User: The target is BH3-interacting domain death agonist from Bathyergidae.

Target sequence: MDNPEKERITQLLLLSFIESFTNHSFHKELETVAKILDLQGSEEDGEYLMELNGAGQPSVTRSTVVKLGIVLAHRGENMESRIDLSHVSKVHEILTNPSLSEDDRMRCLVATLEQIMPYFPEHEKNERNMLILSMQMAKKSAQHMPNLLFEIVEVFGKLIQKLCPCLTDLINSEMH

Starting binder: SAEFLIRISPIAIRRMAGNPRKGREIARDLLERIAAVDPAKVTPEQRRQLAEAARRLREKLPN

The predicted pose of the binder on its target:
Amino acid sequence: MDNPEKERITQLLLLSFIESFTNHSFHKELETVAKILDLQGSEEDGEYLMELNGAGQPSVTRSTVVKLGIVLAHRGENMESRIDLSHVSKVHEILTNPSLSEDDRMRCLVATLEQIMPYFPEHEKNERNMLILSMQMAKKSAQHMPNLLFEIVEVFGKLIQKLCPCLTDLINSEMH
Amino acid sequence: SAEFLIRISPIAIRRMAGNPRKGREIARDLLERIAAVDPAKVTPEQRRQLAEAARRLREKLPN
């Protein structure tokens, strides 16, 4: 939570996940949000987003995070049908209710995920699938409410950091 | 969409307060996009909101 480099990595992962669809009508919104959050970079740069300290540790690069977001989006395609419009409506209320604190928003989003997760087979109830489900919910919300894209990325970015505190380990594992 | 532009403009202004050069770049981009909105495709209320957003964005730009 207190690591701005982790926040940037998480937001970039989420944007890549959301953008992985080729047939969406909100690419300008994605571009604007990426600009505001300072997530833009050159595709040809090996821009380092976080150095993994330690002997022989590889660095987390922009291209690795973007590729992982695409991979996770493909793995999450089978979860889309488990997220219905009632869940999207709850997300809308959570994002637009001025009475909710940040902690309230996180609790409400976790509760929404926990309404869906019990229907998964027991061997699929793990942190990785919770991460993918959270990103799939953000993606479906963006599809229905592209005017809220900034709030979706910002709030779900914080949720993902809460749900997956070892995100850099996951990214490093998926690199090889 | 007009609704996105109305919503994102005050967010951009607040987020870019500490980085004036980047703030000016974003403000110019948003002003261009607001100017491209088809007035026939928005309500009178949205038109007023876009005009106010544009006014606030111009305050970020040099004279």

All structures and binding effects discussed here are computed predictions rather than measurements.

The first candidate is A17P, in the binder's first helix, where A17 has no steady contact with the target. What happens?

Advisor: The change is predicted to boost binding and is carried forward. P17 only grazes the target's K35 and I36, while the binder's S1, R15 and D29 lose contacts with E29, I36 and K35, respectively. The contacts don't explain the gain, though proline may reshape the backbone near the end of the helix.

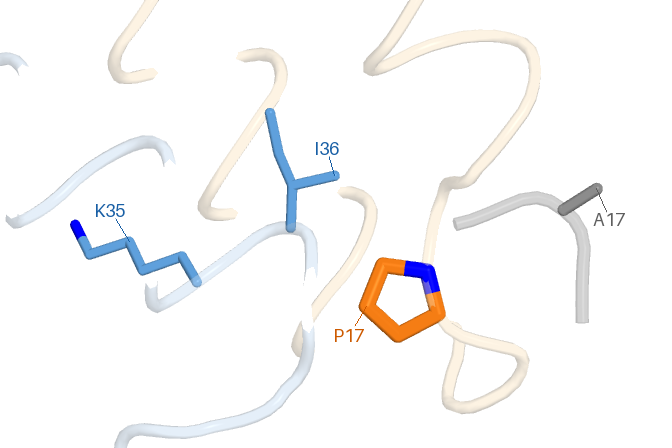
A17P near target K35 and I36, with the old binder laid onto the new pose, the old side chain gray, the new one orange and target residues blue. In every panel, a dashed line is a polar contact in that particular model; only those that persist from model to model count as bonds in the text.

User: The binder's A12, in the same helix, rests against the target's I36. What about A12S?

Advisor: This candidate is far less likely to bind, by the model, and is dropped. No reliable bound arrangement emerges, so its contacts can't be read. A hydroxyl may be poorly tolerated against nonpolar I36, and serine also favors a helix less than alanine does.

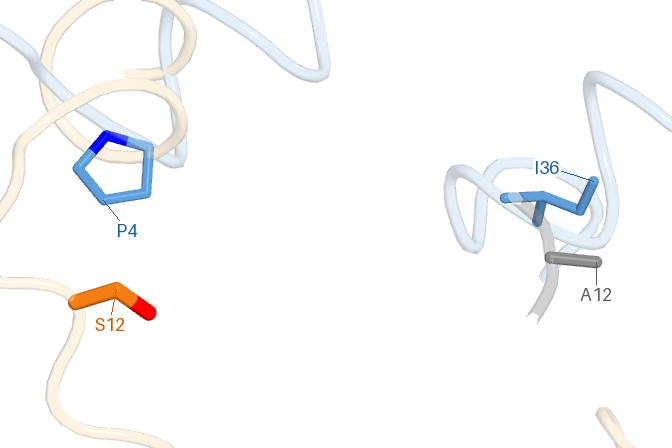
A12S laid onto the earlier design's pose, with target P4 and I36.

User: F4, early in the first helix, nestles among the target's E29, T32, V33 and N147. How does F4K fare?

Advisor: It brings a large predicted loss, and the model again cannot place the binder with confidence. Lysine trades a flat, nonpolar ring for a flexible, charged chain, which probably fills this site poorly even with acidic E29 nearby.

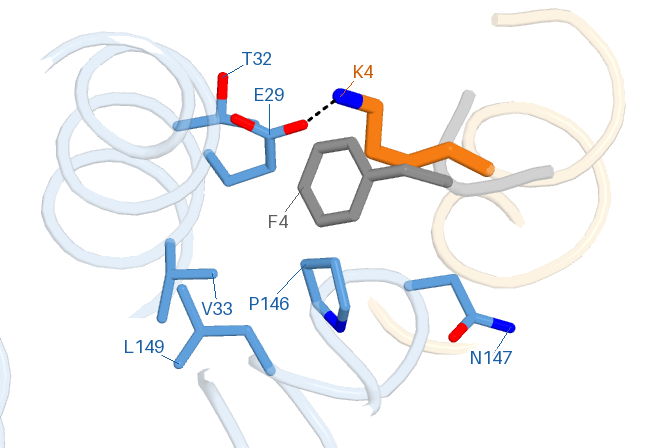
F4K with target E29, T32, V33 and N147.

User: And F4Y, which adds a hydroxyl to the ring touching those same residues?

Advisor: The modelled interaction gets weaker, so F4 stays. Y4 hydrogen-bonds to the backbone of the target's E29 and still touches E29 and N147, but loses T32 and V33. The binder's R15 also picks up F150. Accommodating the hydroxyl seems to pull the ring away from packing that matters more than the new bond.

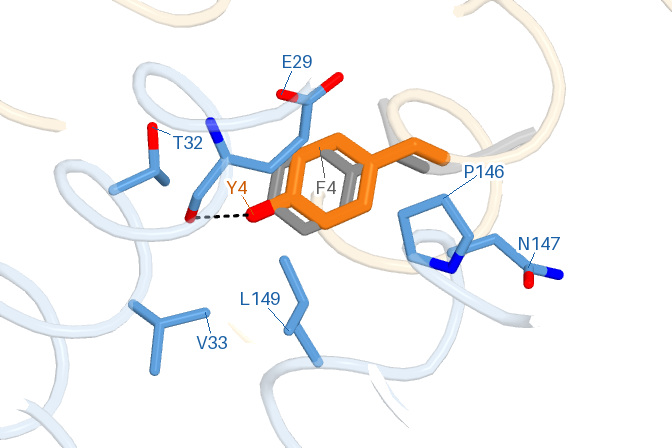
F4Y with target E29, T32, V33 and N147.

User: I11, midway along the first helix, lies against the target's F150. What does I11M do?

Advisor: It is predicted to destabilize the complex and is set aside. M11 keeps F150 and reaches E151 too, but a wider reach need not mean a better fit. Flexible methionine may pay more to settle into place than compact isoleucine.

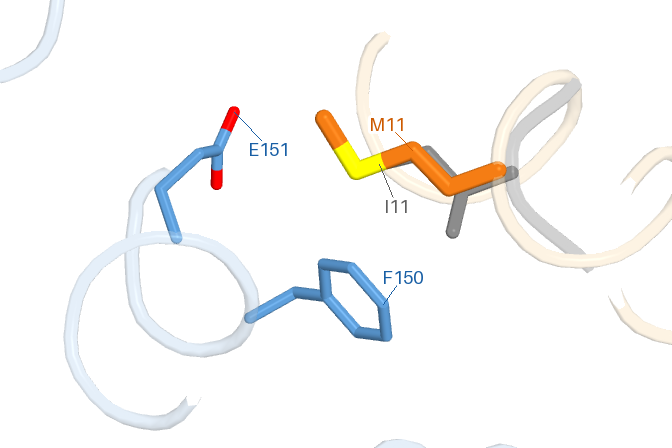
I11M with target F150 and E151.

User: The binder's R7 leans on the target's L148 and E151 and forms a salt bridge with E151. What about R7K?

Advisor: Predicted binding is about level with the best design so far, which keeps R7. K7 retains the L148 contact but no longer engages E151. That suggests the salt bridge contributes little, as is common for charge pairs exposed to water.

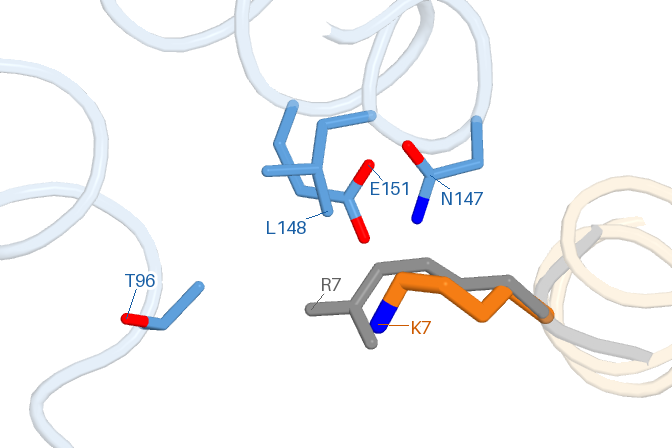
R7K with target N147, L148 and E151.

User: Back at I11 and its contact with the target's F150, how does I11L compare?

Advisor: The candidate is less likely to bind, by the model, so I11 remains. L11 still meets F150, and the binder's R15 and P17 gain contacts with F150 and D38, respectively. Leucine is as large and nonpolar as isoleucine but branches farther from the backbone, so shape is the likely issue.

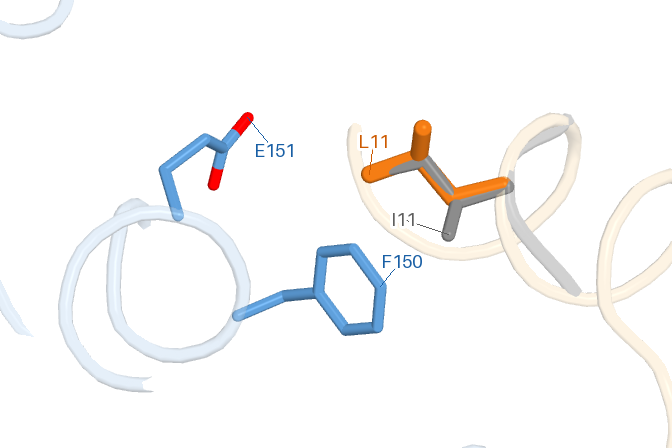
I11L with target F150 and E151.

User: E3, near the binder's N-terminus, touches the target's N147. What follows from E3S?

Advisor: The modelled interaction is essentially unchanged, and E3 is kept. S3 touches N147 and hydrogen-bonds to it, the binder's R7 also reaches N147, and S1 regains its backbone hydrogen bond to E29. These additions at the edge of the interface apparently count for little, and the negative charge looks dispensable.

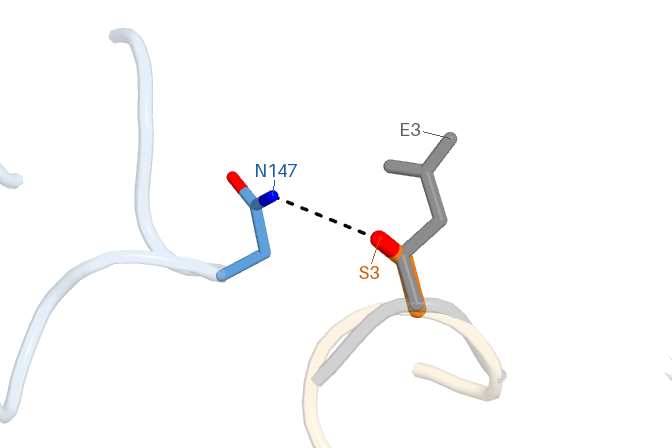
E3S with target N147.

User: What if I11V shortens the side chain that meets the target's F150?

Advisor: There is no clear predicted gain or loss, so I11 stays. V11 maintains the F150 contact. Valine and isoleucine both branch at the beta carbon, whereas leucine and methionine don't, which suggests that bulk close to the backbone suits this spot.

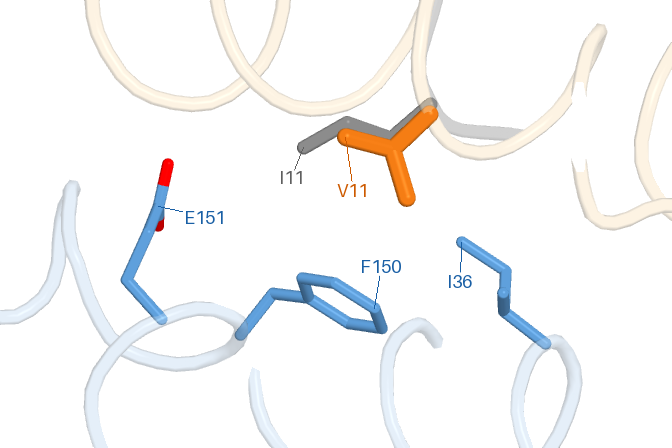
I11V with target I36, F150 and E151.

User: Returning to A12, which sits against the target's I36, what does A12L do?

Advisor: It is predicted to stabilize the complex and joins A17P in the best design so far. L12 still packs against I36. The binder's R15 now lies against I36 and F150, and N19 reaches L39, although K22 loses its salt bridge to D38. A larger nonpolar side chain probably covers this hydrophobic patch better, consistent with polar serine's predicted loss.

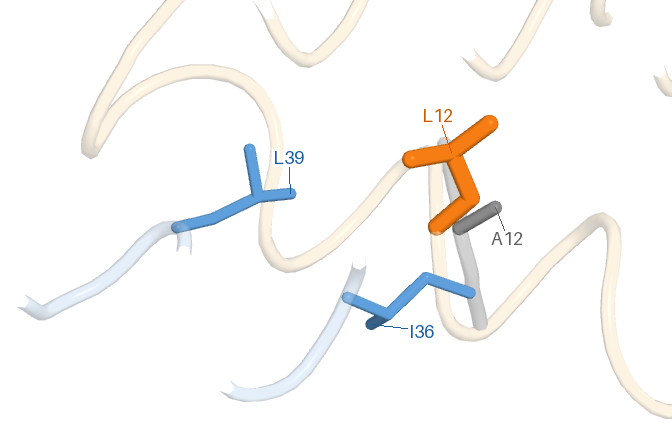
A12L with target I36 and L39.

User: In that design, R15 contacts the target's I36 and F150 and forms a salt bridge with E154. What about R15N?

Advisor: That change is predicted to diminish binding and isn't kept. N15 only skims I36 and F150, and the E154 bridge disappears. The binder's N19 and I26 let go of L39, while K22 regains D38. Arginine seems to do a double job that short, neutral asparagine cannot: its stem covers nonpolar residues while its tip pairs with an acid.

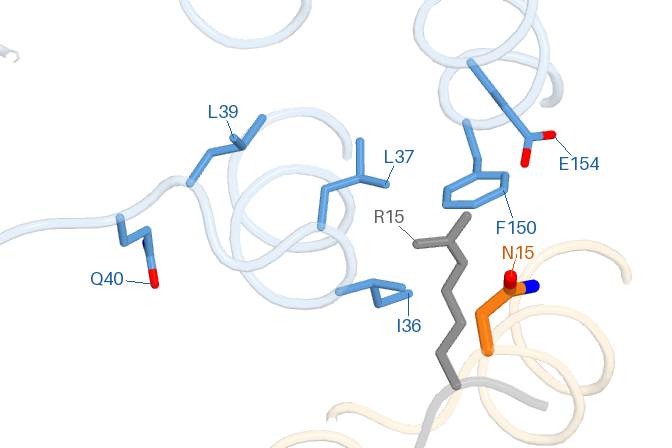
R15N with target I36, F150 and E154.

User: How does E3Q fare, given E3's contact with the target's N147?

Advisor: The result is a predicted loss, so E3 remains. Q3 still touches N147. Farther off, the binder's R15 loses I36, N19 and I26 lose L39, and K22 engages K35 and D38. The binder may be seated differently, but the local contacts don't explain why, and losing the charge was tolerated with serine in the earlier design.

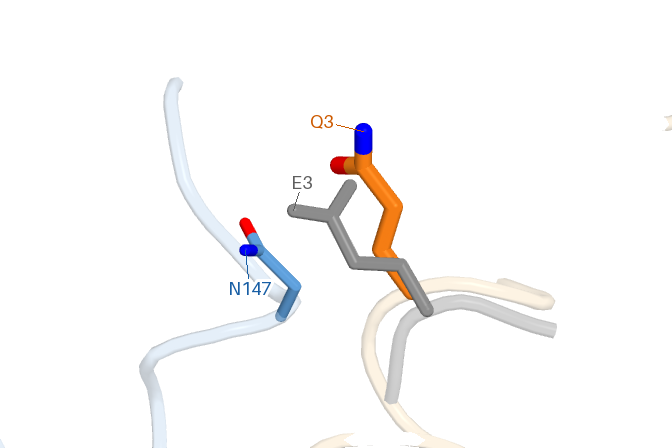
E3Q with target N147.

User: R33, in the binder's second helix, hydrogen-bonds to the target's T32 and lies against K28, close to its like charge. What does R33Q do?

Advisor: The modelled interaction gets weaker, and R33 is retained. Q33 keeps the K28 contact but loses the T32 bond. The binder's K22 and D29 gain contacts around K35 and D38, while N19 and I26 lose L39. Arginine's reach to T32 may be worth more than relief from the repulsion.

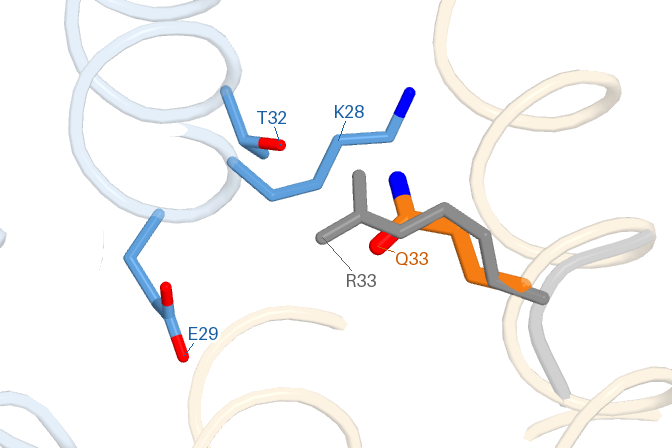
R33Q with target K28, E29 and T32.

User: R14, in the first helix, makes no lasting contact with the target. What happens with R14I?

Advisor: The model makes this candidate much less likely to bind, and it is discarded. I14 has no steady target contact either. The binder's R15 loses I36, and N19 and I26 lose L39, while K22 regains D38. E3Q shows those same losses with a milder predicted penalty, so contacts don't account for the size. An indirect effect on the binder's helix or fold is possible.

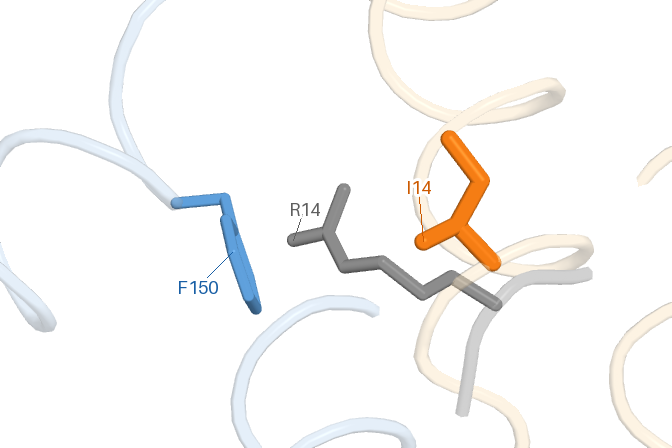
R14I with target F150.

User: What about R33L, replacing the arginine that touches the target's K28 and bonds to T32?

Advisor: It is predicted to diminish binding sharply, so R33 stays. L33 merely brushes T32 and leaves K28. The binder's D29 pairs with K35, but R15 loses I36, and N19 and I26 lose L39. Leucine's side chain cannot hydrogen-bond and is probably a poor match for this polar stretch.

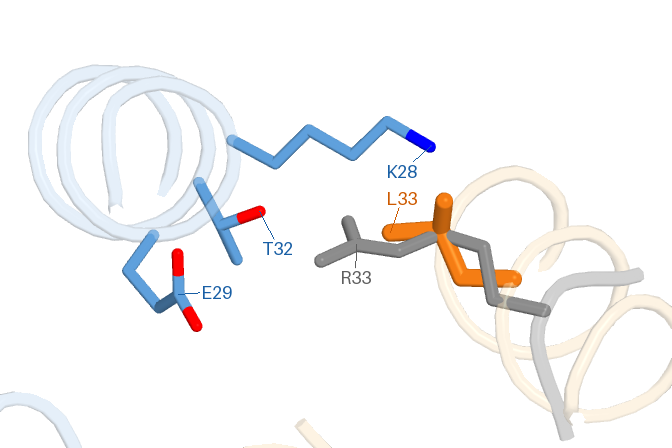
R33L with target K28, E29 and T32.

User: K22, early in the second helix, now forms a salt bridge with the target's loop residue D45. How does K22R compare?

Advisor: Predicted binding holds about steady, and K22 is kept. R22 instead lies against E43 and forms a salt bridge with it. Exchanging one acidic partner for another in the same loop appears to be an even trade.

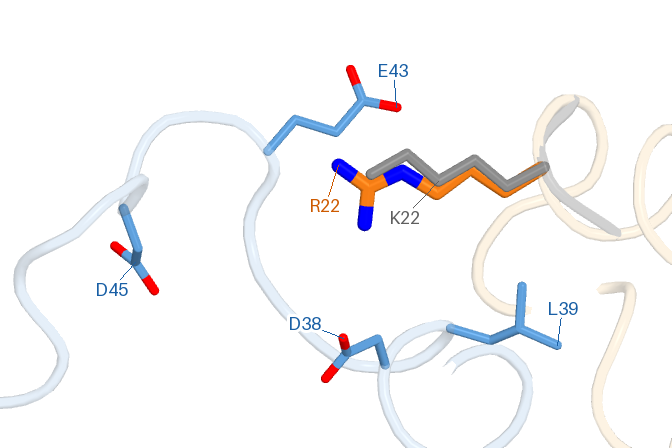
K22R with target D38, L39, E43 and D45.

User: And K22Y, which removes the charge that pairs with the target's D45?

Advisor: By the model, it is about as likely to bind as the best design so far, which stays as it is. Y22 rests on the target's K35 and L39, while the binder's R15 loses I36 and R33 loses K28. Either ring packing makes up for the salt bridge or this position contributes little.

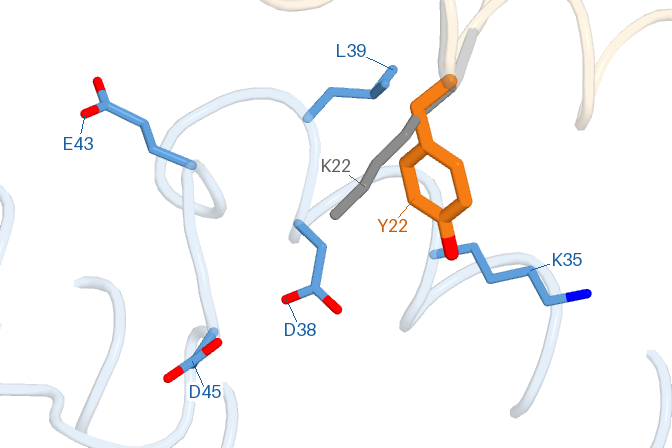
K22Y with target K35, L39 and D45.

User: What does R33Y do to the site where R33 meets the target's K28 and T32?

Advisor: It is predicted to destabilize the complex greatly and is not adopted. Y33 touches K28 but makes no bond to T32. As with leucine, the binder's D29 pairs with K35 while R15 loses I36 and N19 and I26 lose L39. Every replacement tried here gives up the T32 bond, and the more hydrophobic ones fare worst, suggesting a need for a long, polar side chain.

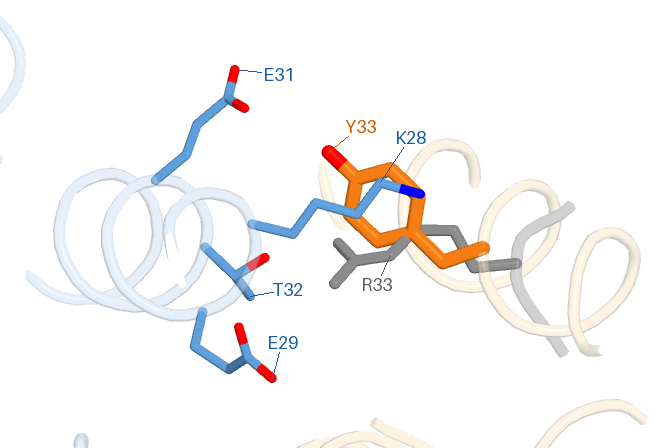
R33Y with target K28, E29 and T32.

User: Which design is best overall?

Advisor: The one combining A17P and A12L, with a large predicted gain over the start and a confidently modelled interface.

Its sequence: SAEFLIRISPILIRRMPGNPRKGREIARDLLERIAAVDPAKVTPEQRRQLAEAARRLREKLPN

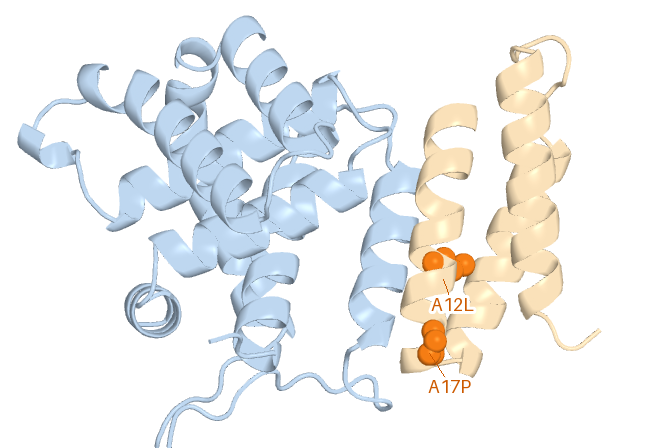
The whole final complex, with the target pale blue, the binder pale orange and the side chains that differ from the start as orange spheres.

User: What does this target want from a binder?

Advisor: The predictions favor nonpolar packing from the binder's first helix: phenylalanine at position 4 against the target's T32 and V33, beta-branched isoleucine or valine at 11 against F150, and leucine at 12 against I36. The binder's I8 and I26 also cover this surface, though neither is varied here.

Around that core, they favor arginine at 15, spanning the target's I36, F150 and E154, and at 33, bonding to T32. P17 and R14 are preferred despite having little or no direct contact. Binder positions 7 and 22 tolerate the changes tried, and position 3 accepts serine but not glutamine.

The predictions argue against charge or a hydroxyl at 4, serine at 12, leucine or methionine at 11, a short neutral side chain at 15, isoleucine at 14, and above all hydrophobic replacements at 33.